Client: The site on this target, a universal stress protein from Haloarculaceae, poses a mixed problem. A strand offers its backbone for pairing, greasy side chains lie next to it, and acidic residues dot the rim. A binder has to satisfy all three at once. The starting point is a 72-residue minibinder.

Target sequence: MYDTILVPTDGSEVAVRAAREAFDLARATGATVHVVFVVDESASSFLLSGDSMAQVLDALEAEGESAVERALAAAGDVPTETTVVRGMKVSEAIEEYVDRHGIDLVVMGTRGRHGVDHLLGSTTERVLANVGVPTLVVGDDAADEV
Starting binder: MREINLEIKVGDVFLFLKEKEGGYYVLLARSSDPREAERAFARNEGEYLEKGETYEEAKEALFRALDERRAR

How does the starting binder meet the site, and how solid is the evidence?

Consultant: All structures and outcomes here are computed; nothing is measured. In the model, the binder's first strand pairs with the target's strand around Val137, while its two helices cover the greasy surface and reach the acids Glu21 and Glu125.

Client: Take E38V+L66W first, one mutation in each helix. What happens?

Consultant: Predicted binding is reduced, so the parent sequence stays as it is. Glu38 lies against the target's His118 and Leu120, and Leu66 against Tyr2 and Pro134. The mutant has no reliable modelled placement, so its new contacts can't be read. Trp66 may simply be too large for its spot, but the pair can't be separated.

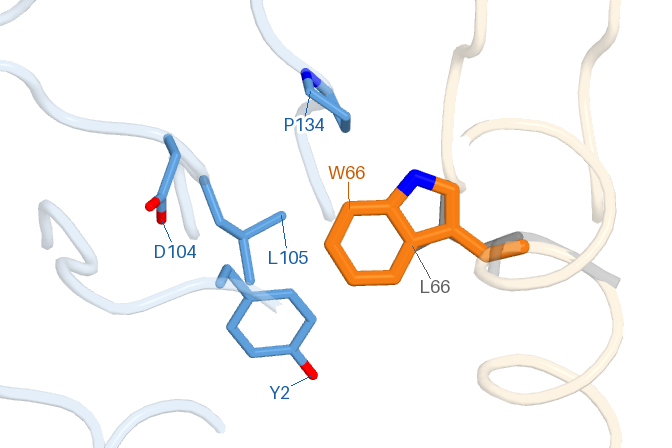
Close-up of L66W, with the old side chain in gray, the new one in orange and the target's Tyr2, Asp104, Leu105 and Pro134 in blue. Dashes in these pictures mark polar contacts in a single prediction; the text goes by what most predictions agree on, which may be fewer bonds.

Client: And L6V+P34I, the first in strand 1, the second in helix 1?

Consultant: This mutant underperforms the parent sequence in silico, and neither mutation is kept. Leu6 covers the target's Leu136 and Val138; Pro34 touches Glu125, Leu128 and Ala129. Val6 is still greasy but smaller, so it may fill less of that surface. The model gives no dependable pose to confirm this.

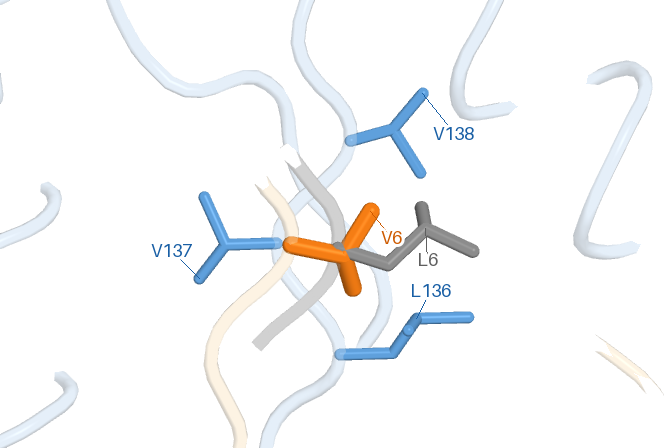
Close-up of L6V beside the target's Leu136, Val137 and Val138.

Client: K9R+P34E keeps a positive charge in strand 1 and puts an acid in helix 1. How does it fare?

Consultant: There is a predicted loss, and the parent sequence is unchanged. Lys9's side chain hydrogen-bonds to the backbone of the target's Leu128, and its own backbone pairs with Thr135. Pro34 sits near Glu125, so Glu34 probably brings two negative charges together. With no trustworthy pose, K9R can't be judged from this mutant.

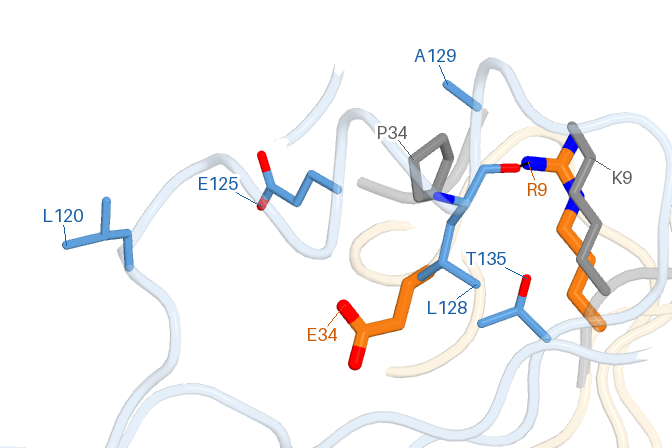
Close-up of K9R and P34E, with the target's Leu120, Glu125, Leu128, Ala129 and Thr135.

Client: Next is E3S+E7L+K9R, in the loop before strand 1 and in the strand itself.

Consultant: Predicted binding is improved, and all three mutations enter the parent sequence. Glu7 offers only a backbone hydrogen bond to the target's Val137; Leu7 keeps it and adds contact with Leu128 and Val137. Arg9's side chain bonds to the backbone of Leu128 and Ala129, though the backbone pairing with Thr135 is no longer seen. Ser3, where Glu3 had no steady contact, lightly meets Asp141. A greasy residue probably suits position 7 better than a charged one, but the three mutations share the credit.

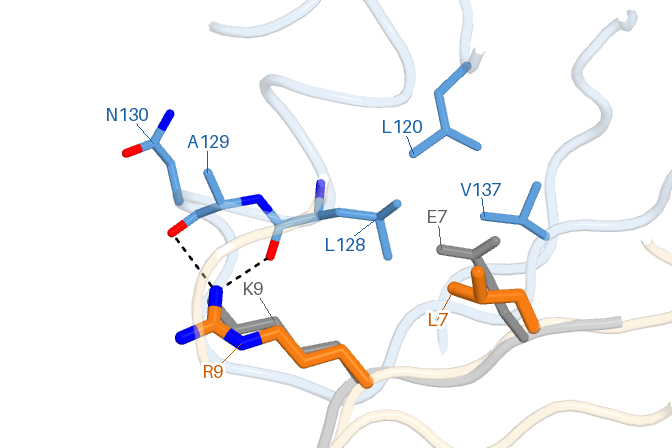
Close-up of K9R and E7L, with the target's Leu120, Leu128, Ala129, Asn130 and Val137.

Client: What does L7D+F63W do, in strand 1 and helix 2?

Consultant: It brings a large predicted loss, and the parent sequence keeps Leu7 and Phe63. Leu7 lies on Leu128 and Val137, and Phe63 on Tyr2, Leu25 and Leu136, all in the target. Asp7 would set a charge against greasy neighbors, a likely part of the problem. The mutant's pose is too uncertain to show what Trp63 does.

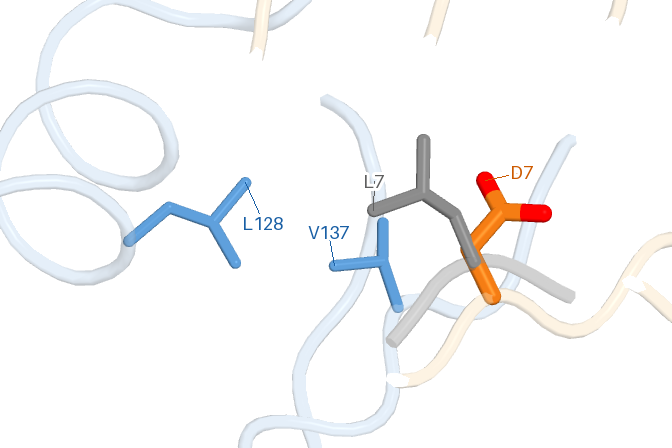
Close-up of L7D beside the target's Leu128 and Val137.

Client: F14V+F63L+L66Y changes one residue in strand 2 and two in helix 2. Does the parent sequence change?

Consultant: No; the mutant falls far behind it in silico. Phe14 meets the target's Leu128, Phe63 covers Tyr2, Leu25 and Leu136, and Leu66 touches Pro134. Two aromatic rings are lost and one is added elsewhere, which may leave the greasy surface less well covered. No firm pose exists to show which mutation matters most.

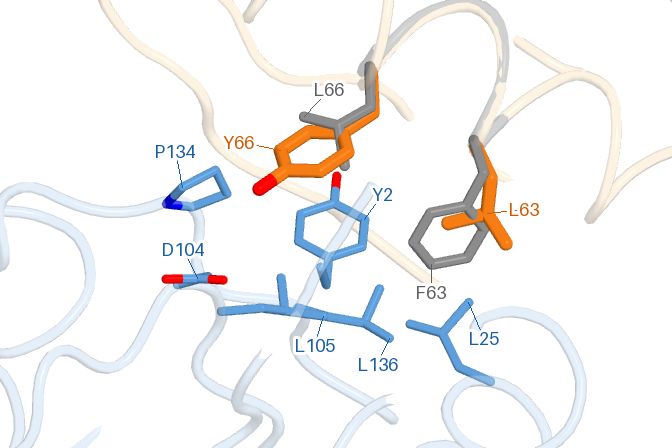
Close-up of F63L and L66Y, the mutant laid onto the earlier design's pose, with the target's Tyr2, Leu25, Asp104, Leu105, Pro134 and Leu136.

Client: And P34L+K59N, one in each helix?

Consultant: Predicted binding is strongly reduced, and both mutations are dropped. Pro34 rests on the target's Glu125, Leu128 and Ala129, while Lys59 forms a salt bridge with Glu21. Asn59 has no charge to offer Glu21, a plausible cause of some of the loss. The mutant's own contacts can't be resolved, so Leu34 may also contribute.

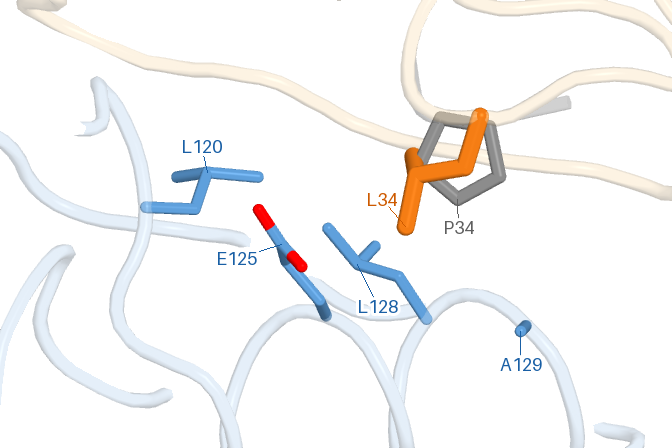
Close-up of P34L, with the target's Leu120, Glu125, Leu128 and Ala129.

Client: P34V+E38M alters helix 1 twice. What is the result?

Consultant: The mutant outperforms the parent sequence in silico, which now carries Val34 and Met38. Val34 keeps the contact with the target's Leu128 and Ala129 but gives up Glu125. Glu38 had hydrogen bonds to the backbone of Leu119 and Leu120; Met38 replaces them with greasy contact to both leucines. That exchange of polar for greasy may help, although E38V sat in a weaker mutant alongside L66W.

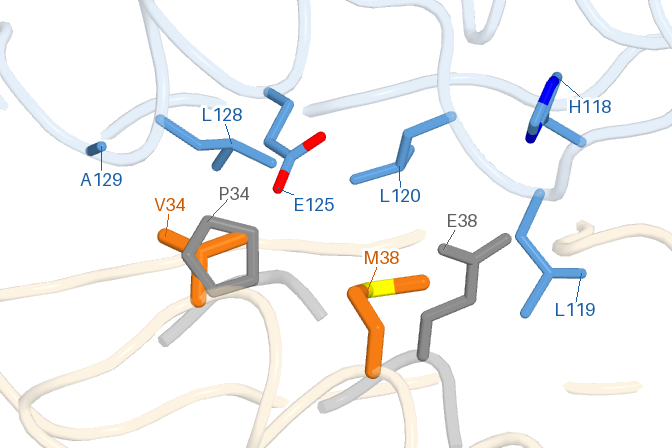
Close-up of P34V and E38M, with the target's His118, Leu119, Leu120, Glu125, Leu128 and Ala129.

Client: How about L6W+E19R, in strands 1 and 2?

Consultant: A large predicted loss, so Leu6 and Glu19 remain. Trp6 holds Leu6's contacts with the target's Leu136 and Val138 and adds Glu21. Position 19 has no steady target contact either way. The contacts therefore don't explain the drop; Trp6's bulk could be a strain, but that is only an inference.

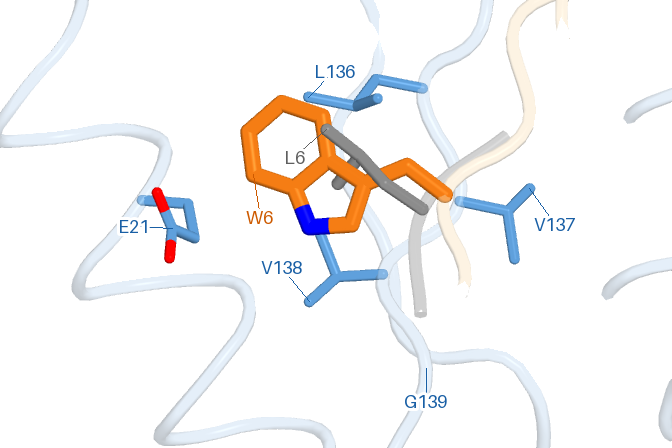
Close-up of L6W, with the target's Glu21, Leu136, Val137, Val138 and Gly139.

Client: S3H+R9L touches the loop and strand 1. Better or worse?

Consultant: Far worse by prediction, and the parent sequence keeps Ser3 and Arg9. Arg9's side chain bonds to the backbone of the target's Leu128, and its backbone pairs with Thr135. Leu9 retains only greasy contact with Leu128. His3 brushes Asp140 and Asp141, where Ser3 had hydrogen-bonded to Asp141. Losing polar contacts at position 9 probably hurts, though S3H may share the blame.

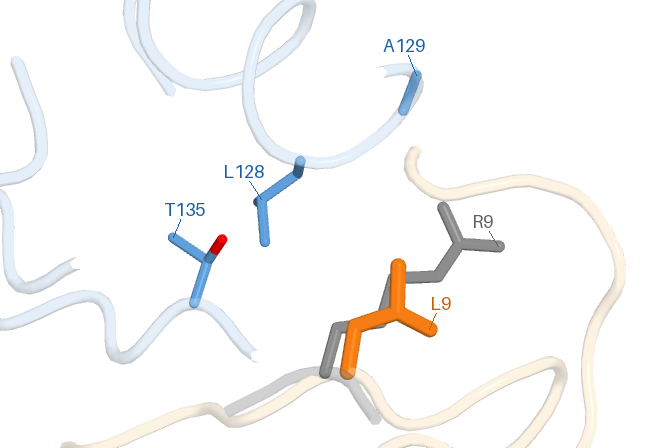
Close-up of R9L beside the target's Leu128, Ala129 and Thr135.

Client: Then A29V+R70F, in strand 3 and helix 2?

Consultant: Predicted binding is improved, and both mutations are carried forward. The contacts don't say why. Position 29 has no steady target contact before or after, and Phe70 loses the hydrogen bond and packing that Arg70 had with the target's Tyr2.

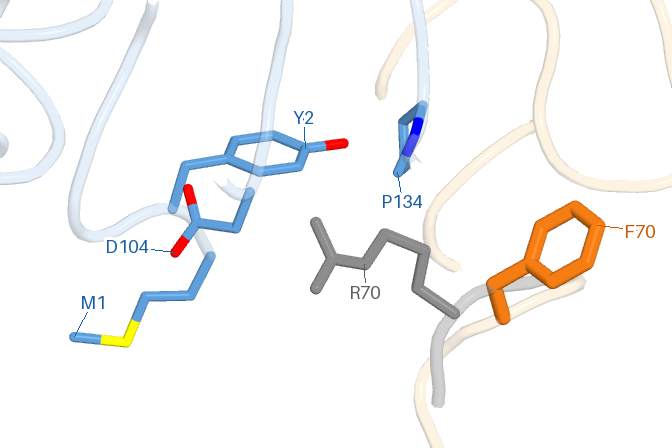
Close-up of R70F, with the target's Met1, Tyr2, Asp104 and Pro134.

Client: R2W+T54R changes two loop residues. Does it matter?

Consultant: Predicted binding is essentially unchanged, and neither mutation is adopted. Arg2 and Trp2 each make only slight contact with the target's Leu119, while position 54 has no steady contact with either residue. Small effects are unsurprising where so little is touched.

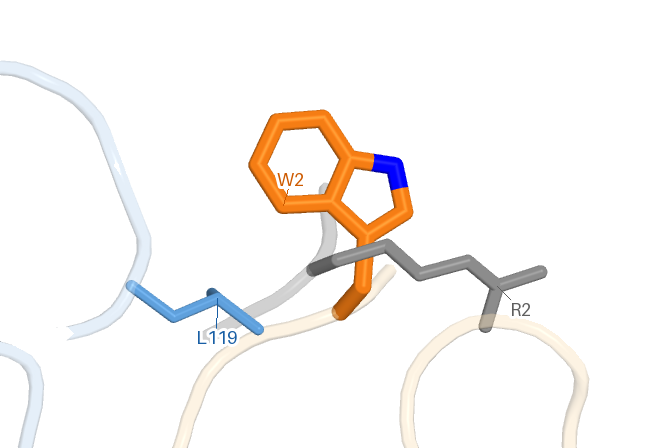
Close-up of R2W beside the target's Leu119.

Client: What of S3D+L7E+R9K, in the loop and strand 1?

Consultant: It underperforms badly in silico, leaving the parent sequence intact. Ser3 grazes the target's Leu119, Leu7 covers Val137, and Arg9 holds Leu128 and Thr135. Glu7 again puts a charge among greasy residues, as L7D did in another heavily losing mutant. That is a reasonable suspect, but the pose is unreliable and the three mutations can't be disentangled.

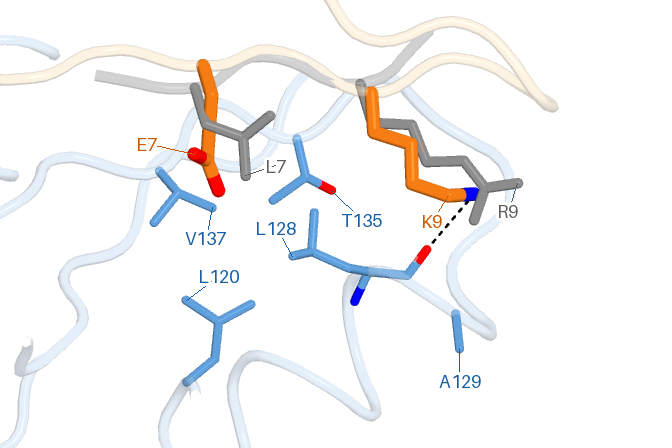
Close-up of R9K and L7E, with the target's Leu120, Leu128, Ala129, Thr135 and Val137.

Client: V10L+Y24V+Y55L spans strand 1, strand 3 and helix 2. How does it do?

Consultant: There is a predicted loss, and none of the three is kept. Leu10 meets the target's Pro134 just as Val10 does, and position 24 has no steady contact in either form. Tyr55 hydrogen-bonds to Glu21; greasy Leu55 cannot, and touches nothing steadily. That lost bond may contribute.

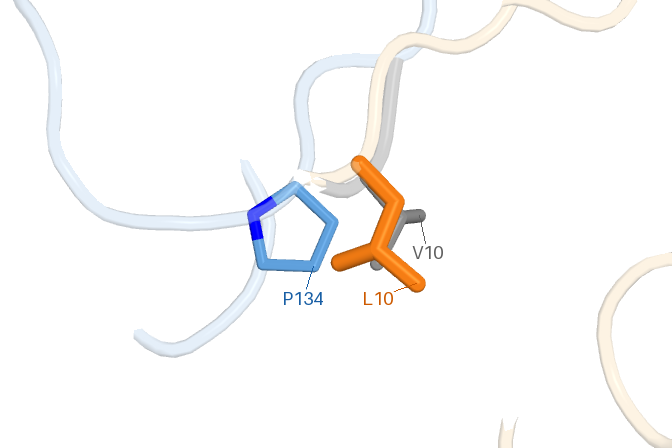
Close-up of V10L beside the target's Pro134.

Client: And L6H+L7M, neighbors in strand 1?

Consultant: Predicted binding is reduced, so both leucines stay. His6 gains a hydrogen bond to the target's Glu21 and still touches Val138, but leaves Leu136. Met7 keeps the backbone bond and contact with Val137 and adds Leu128. The more polar His6 is probably a poorer match for the greasy patch, though L7M isn't tested alone.

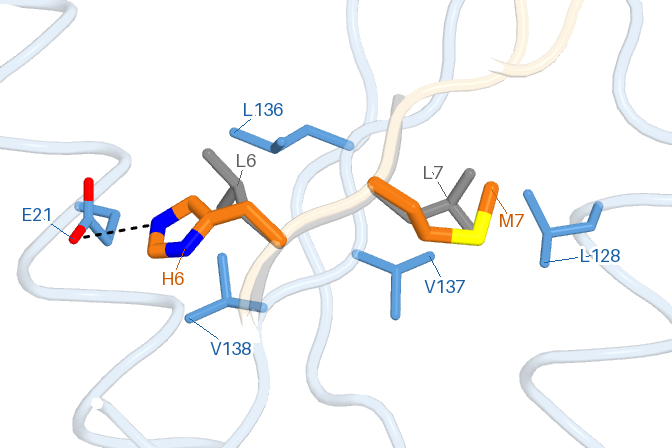
Close-up of L7M and L6H, with the target's Glu21, Leu128, Leu136, Val137 and Val138.

Client: N5K+F41Y pairs a loop mutation with one in helix 1. What then?

Consultant: The mutant outperforms the parent sequence in silico, and both mutations are taken up. Lys5 keeps the backbone hydrogen bond to the target's Gly139, and Tyr41 still rests on Leu119 as Phe41 did. Lys5's positive charge may suit the nearby acids Asp140 and Asp141, though no direct contact is recorded. Tyr55's bond to Glu21 disappears here, so that bond isn't indispensable.

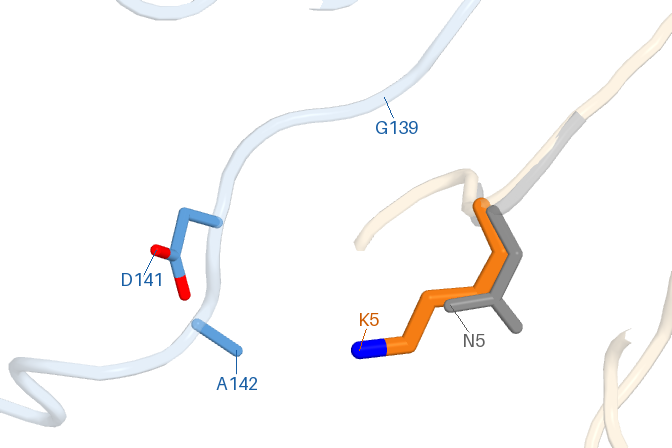
Close-up of N5K, with the target's Gly139, Asp141 and Ala142.

Client: Which sequence is best overall?

Consultant: This last mutant, with a large predicted gain over the starting binder.

Final binder: MRSIKLLIRVGDVFLFLKEKEGGYYVLLVRSSDVREAMRAYARNEGEYLEKGETYEEAKEALFRALDERFAR

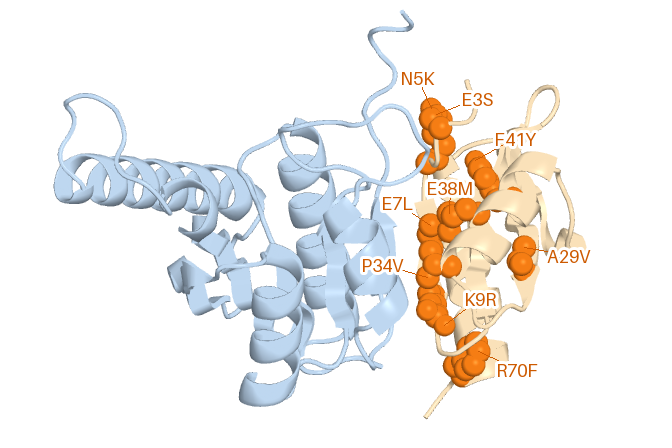
The whole final complex, target in pale blue and binder in pale orange, with side chains that differ from the start shown as orange spheres.

Client: So what does this target want from a binder?

Consultant: The predictions favor a first strand that pairs with the target's backbone at Val137 and Gly139 and presents greasy side chains. Leu6 is the clearest case: Val, Trp and His all appear in losing mutants. Position 7 favors Leu; Asp and Glu there accompany large losses. Position 9 favors Arg, whose side chain can bond to the backbone of Leu128, while Leu9 gives that up.

In helix 1, Val34 and Met38 do well together against the leucines and Ala129, whereas Glu34 near Glu125 looks unwise. Ile34 and Leu34 also sit in losing mutants, so greasiness alone isn't enough. Arg35, never varied, forms a salt bridge with Glu125. In helix 2, the predictions favor keeping Phe63 on Leu136 and a positive Lys59 facing Glu21.

Avoid acids facing the greasy patch, and don't assume that more contact means better predicted binding: Trp6 gains contact and loses badly, while Phe70 loses contact in an improved mutant. Most mutations were tried in company, so these remain preferences rather than rules.